Engineer: A phenylalanine with two tyrosines nearby marks this site on the enzyme ENPP4. The binder is a 121-residue nanobody, numbered sequentially rather than by an antibody scheme.

Target: LPPKLLLVSFDGFRADYLKNYEFPHLQNFIKEGVLVEHVKNVFITKTFPNHYSIVTGLYEESHGIVANSMYDAVTKKHFSDSNDKDPFWWNEAVPIWVTNQLQENRSSAAAMWPGTDVPIHDTISSYFMNYNSSVSFEERLNNITMWLNNSNPPVTFATLYWEEPDASGHKYGPEDKENMSRVLKKIDDLIGDLVQRLKMLGLWENLNVIITSDHGMTQCSQDRLINLDSCIDHSYYTLIDLSPVAAILPKINRTEVYNKLKNCSPHMNVYLKEDIPNRFYYQHNDRIQPIILVADEGWTIVLNESSQKLGDHGYDNSLPSMHPFLAAHGPAFHKGYKHSTINIVDIYPMMCHILGLKPHPNNGTFGHTKCLLVDQWCI

Starting binder: EVQLVESGGGVVQPGRSLRLSCAASGFTFSHHAMAWVRQAPGKGLEWIGNIYHDDSTFYNPSLKSLVTISRDDSTNTLYLQMNSLRAEDTAIYYCARHVWGYARTSSFDYWGKGTLVTVSS

Analyst: All the structures and binding outcomes here come from computation, not measurement.

Engineer: What does G101→Y do in the binder's CDR3?

Analyst: Computed binding goes down sharply. The glycine's backbone hydrogen-bonds to target K46 and N68, whereas the tyrosine variant cannot be placed reliably. A large ring may not fit here, though no dependable contacts confirm that. The starting design stays.

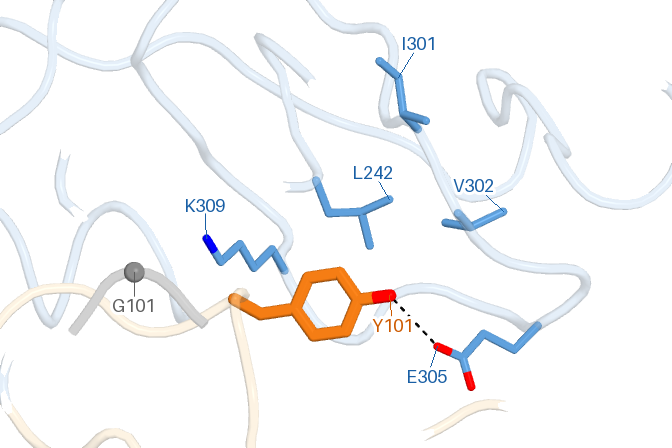
G101→Y near target L242, E305 and K309, with the old binder overlaid on the new pose, the old side chain gray, the new one orange and target residues blue. Each close-up shows one of several predicted models, with close polar atoms joined by dashes; the text goes by what most predictions agree on, which may be fewer bonds.

Engineer: How about F58→W in CDR2?

Analyst: Predicted binding is about the same. Phenylalanine rests against target Y71 and H78, while tryptophan hydrogen-bonds to H78 and lies along H78, F79, S80 and N83. The broader contact brings no clear benefit, so the edit is dropped.

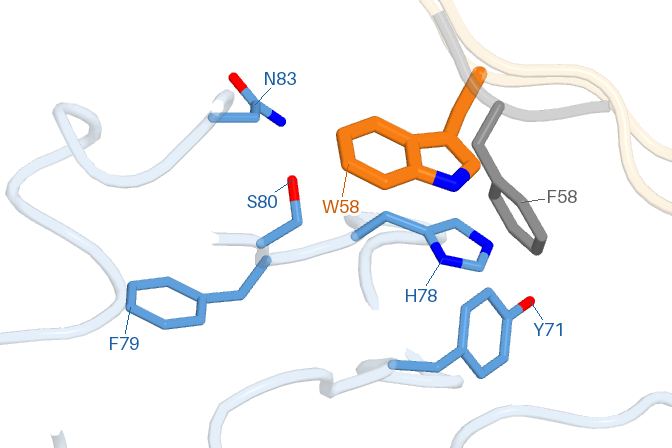
F58→W beside target Y71, H78, F79, S80 and N83.

Engineer: And F58→Y?

Analyst: It outperforms the start by a wide margin in silico and becomes the best design so far. The ring sits against target H78 and N83, and tyrosine adds a hydrogen bond to the H78 backbone, plausibly anchoring CDR2 through its hydroxyl. The pose also shifts, so the gain may not all be local. Binder H31 trades its bond to target D229 for contact with Y237 and L239, and binder W47 leaves target S82 and N83.

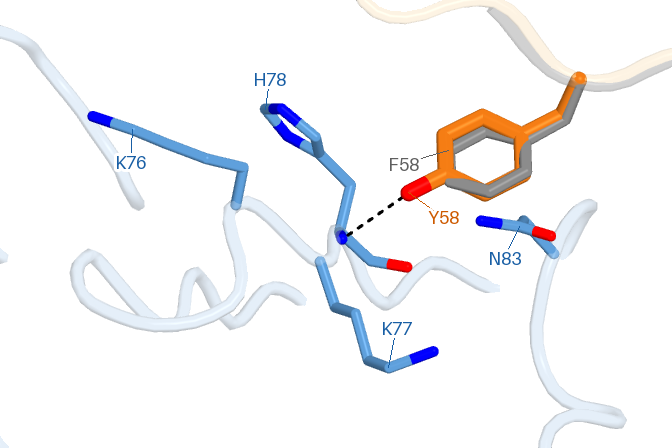
F58→Y near target K76, K77, H78 and N83, with the old binder overlaid on the new pose.

Engineer: Building on that, what about H98→N with Y102→D in CDR3?

Analyst: Computed binding holds level, and neither edit is kept. Binder position 98 loses its hydrogen bond to target S82. At 102, a ring lying against target H170 and K309 gives way to an aspartate that forms a salt bridge with K309 but sits near negatively charged target D312. The gains and costs may cancel.

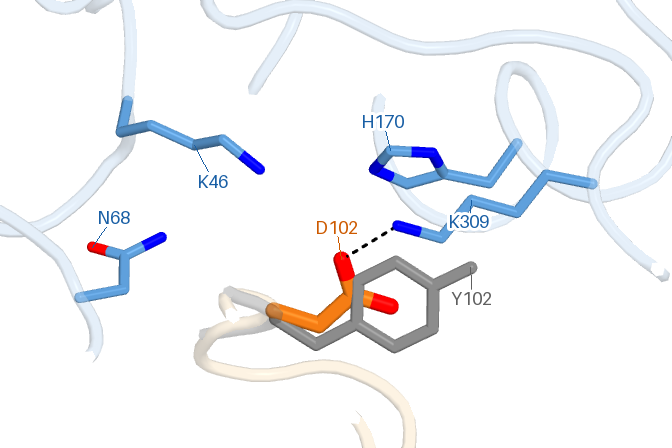
Y102→D among target K46, N68, H170 and K309.

Engineer: What comes of H32→V in CDR1 together with G101→T?

Analyst: This is a far poorer predicted binder, so it is set aside. Binder H32 only grazes target L303 and E305, and valine makes no lasting contact. Binder T101 retains backbone bonds to target K46 and N68, loses the one glycine makes to S69 in this pose, and presses against L242 and S243. Its branched side chain may crowd the loop, but the two edits are not separated.

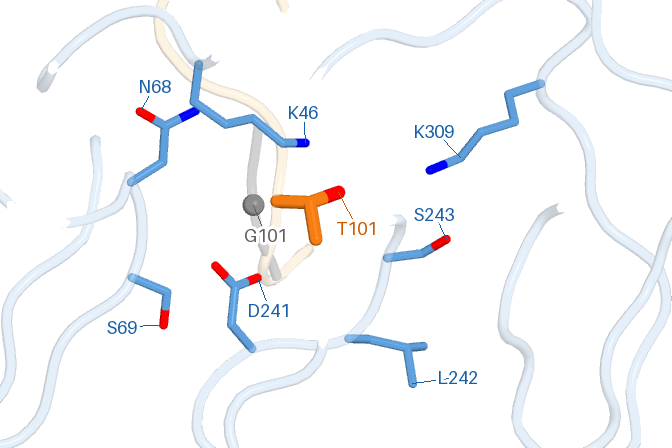
G101→T near target K46, N68, S69, L242 and S243.

Engineer: And S30→Y with H32→T, both in CDR1?

Analyst: The pair underperforms in silico and is not carried forward. Where binder S30 merely brushes target H234, tyrosine lies against H234 and S235 and hydrogen-bonds to K251. Binder T32 has no stable partner, and binder W100 loses target L303. With new contacts appearing too, the interface does not readily explain the decline.

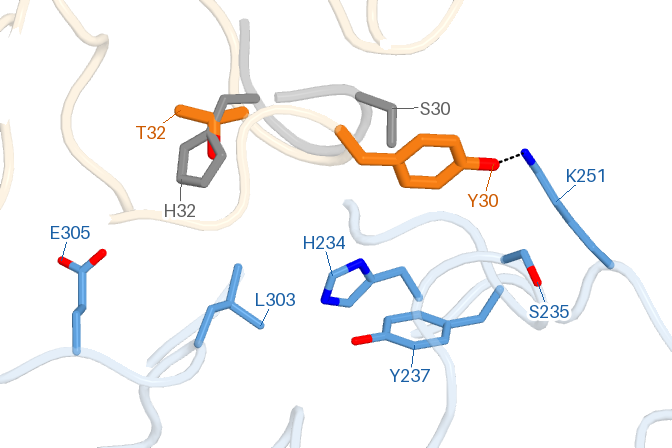
S30→Y and H32→T with target H234, S235, K251, L303 and E305.

Engineer: Staying in CDR1, how does H32→Y with A35→H fare?

Analyst: Computed binding goes up slightly, making this the best design so far. Binder Y32 settles against target L303, which the histidine only skims. Binder H35 just reaches target S82, where alanine has no lasting contact. Nearby, binder W47 regains target S82 and binder Y52 bonds to target N83, while binder N50 and H98 lose their bonds to S82. A ring against leucine is reasonable hydrophobic chemistry, but neither edit can take the credit alone.

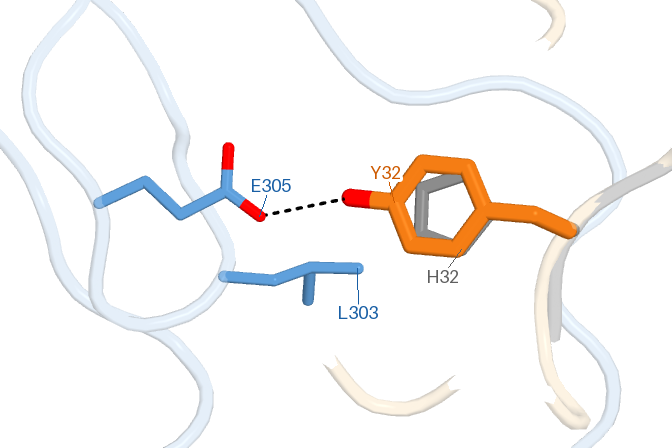
H32→Y beside target L303 and E305.

Engineer: What happens with W100→S in CDR3?

Analyst: The variant is a slightly poorer predicted binder, so tryptophan stays. Its broad ring covers target L239, D241, L242 and L303, while serine offers a hydrogen bond to the L242 backbone. That bond, with new ones from binder H31 to target H234 and binder Y102 to target D312, may soften the loss of hydrophobic contact.

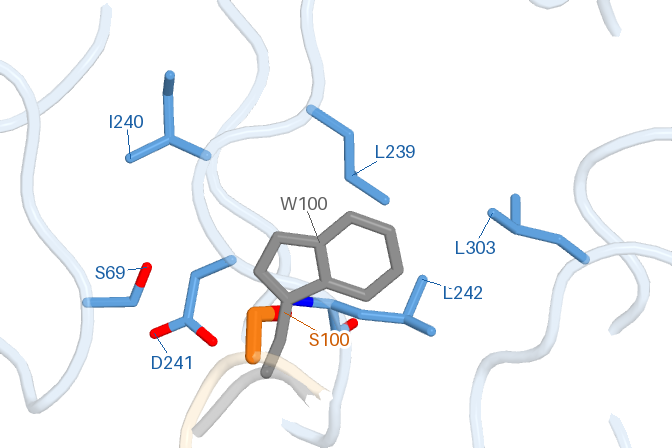
W100→S among target L239, D241, L242 and L303.

Engineer: Back in CDR1, what about H31→D?

Analyst: There is no real change in computed binding, and the edit is left out. Histidine leans on target H234 and Y237. Aspartate gives up Y237 but stays against H234 and hydrogen-bonds to it, apparently an even trade.

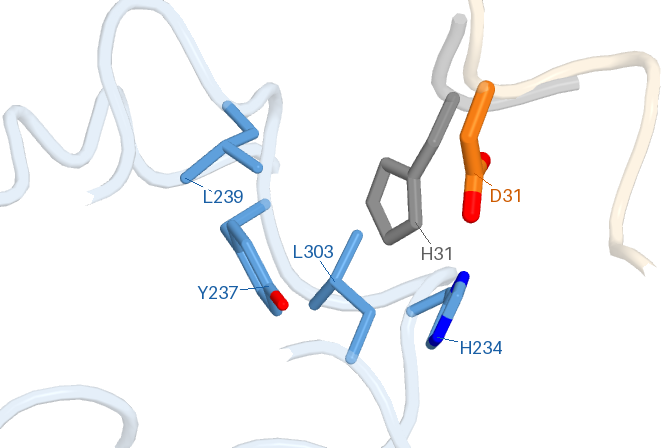
H31→D near target H234, Y237, L239 and L303.

Engineer: And H31→N?

Analyst: It roughly ties the best design so far in silico and is not adopted. Asparagine also keeps target H234 and loses Y237, suggesting that histidine's contact with that tyrosine adds little or is easily offset.

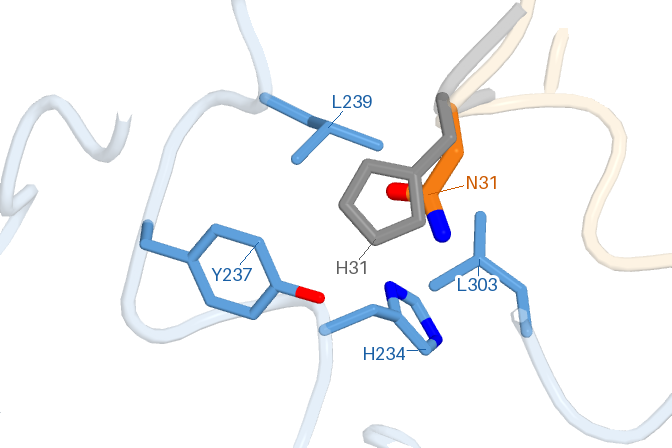
H31→N near target H234, Y237, L239 and L303.

Engineer: What about H31→R?

Analyst: Computed binding goes up, and this becomes the best design so far. Arginine keeps the contact with target H234, adds L303, hydrogen-bonds to Y237 and forms a salt bridge with D229. Since aspartate carries no evident penalty here, charge alone seems an incomplete explanation. Arginine probably helps by being long enough to bring its positive charge to target D229.

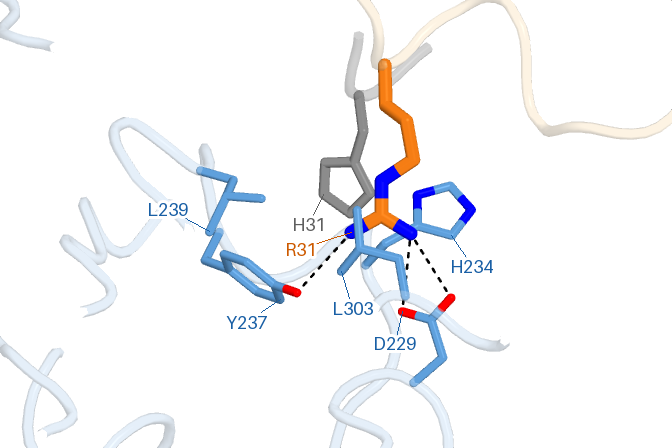
H31→R with target D229, H234, Y237 and L303.

Engineer: How do H53→Q in CDR2 and T105→N in CDR3 do together?

Analyst: They underperform slightly in silico, and both are dropped. Binder H53 has glancing contact with target H78 and T238, which glutamine loses. Binder N105 keeps threonine's contact with target A167 and adds hydrogen bonds to D166 and the E163 backbone. However, binder G101 loses its bond to target K46, and binder Y102 leaves target K309. The new bonds may come at the expense of the loop's fit.

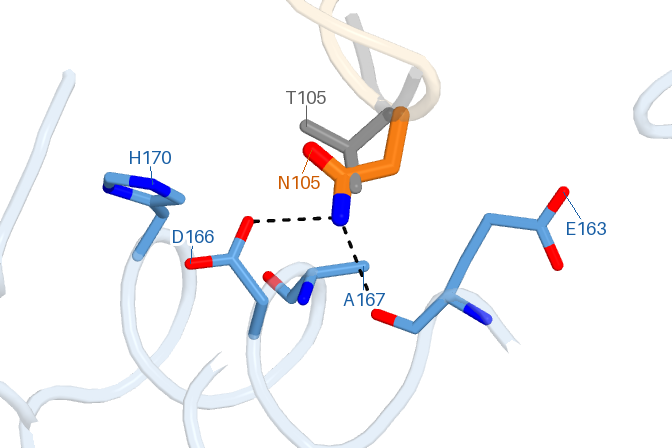
T105→N beside target E163, D166, A167 and H170.

Engineer: What does R104→K do in CDR3?

Analyst: Computed binding goes down steeply, so arginine stays. Both side chains lie against target F48, Y131 and Y161, the site's aromatic cluster, and both pair with target D84. Lysine, though, loses the salt bridge and backbone hydrogen bond to target D81 and sits near positively charged target K85. Binder R31 and W100 lose hydrogen bonds as well. Arginine's flat, branched tip can probably engage both aspartates in a way that lysine's amine cannot.

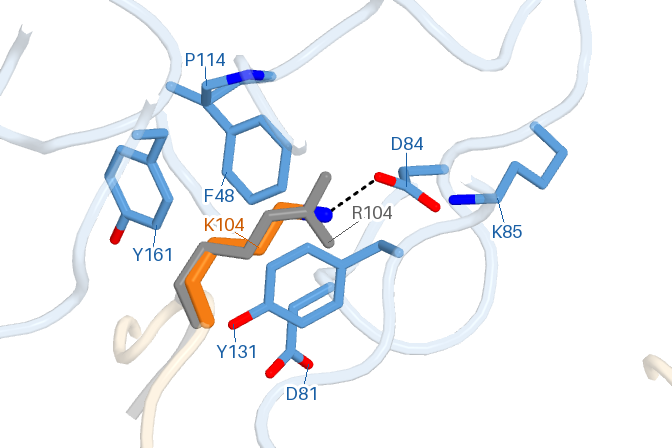
R104→K among target F48, D81, D84, K85, Y131 and Y161.

Engineer: And H53→Y with G101→Q?

Analyst: That gives a poorer predicted binder, and neither edit is kept. Binder Y53 makes firmer contact than histidine with target H78 and T238. Binder Q101 keeps the backbone bond to target K46 but exchanges N68 for K309. Binder R97 also loses its salt bridge to target E305, and binder A103 leaves target T47. A side chain at 101 disturbing CDR3 would fit all three replacements there, although only tyrosine appears on its own.

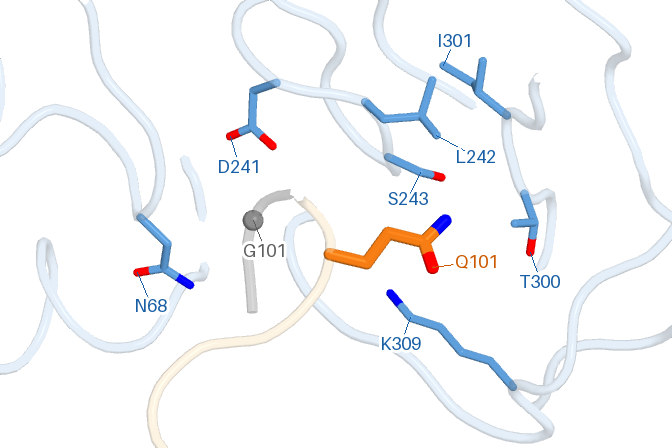
G101→Q near target N68, D241, L242, S243 and K309.

Engineer: Which design comes out best overall?

Analyst: The one carrying H31→R, H32→Y, A35→H and F58→Y. It is a far better predicted binder than the start, and its interface is modelled with confidence.

Final binder: EVQLVESGGGVVQPGRSLRLSCAASGFTFSRYAMHWVRQAPGKGLEWIGNIYHDDSTYYNPSLKSLVTISRDDSTNTLYLQMNSLRAEDTAIYYCARHVWGYARTSSFDYWGKGTLVTVSS

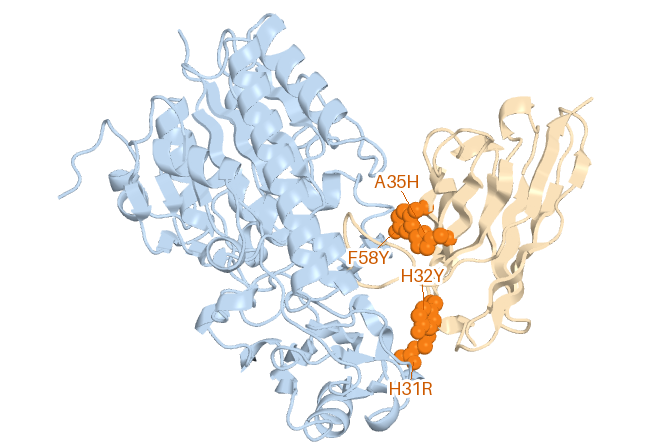
The whole final complex, with the target pale blue, the binder pale orange and the side chains that differ from the start as orange spheres.

Engineer: So what does this target want from a binder?

Analyst: The predictions favor a CDR3 with arginine at 104, lying against the target's aromatic cluster and pairing with D81 and D84, and glycine at 101, whose backbone meets target K46 and N68. In CDR2 they favor tyrosine at 58, combining ring contact with a bond to the target H78 backbone. In CDR1 they favor arginine at 31, reaching target D229. Smaller preferences are for binder W100 over the target's leucines and for binder Y32 and H35 as a pair.

They argue against lysine at binder position 104 and added bulk at 101. Extra contacts from binder Y30, Y53, W58 or N105 bring no predicted gain in the variants that carry them, so a new contact should be weighed against what it displaces.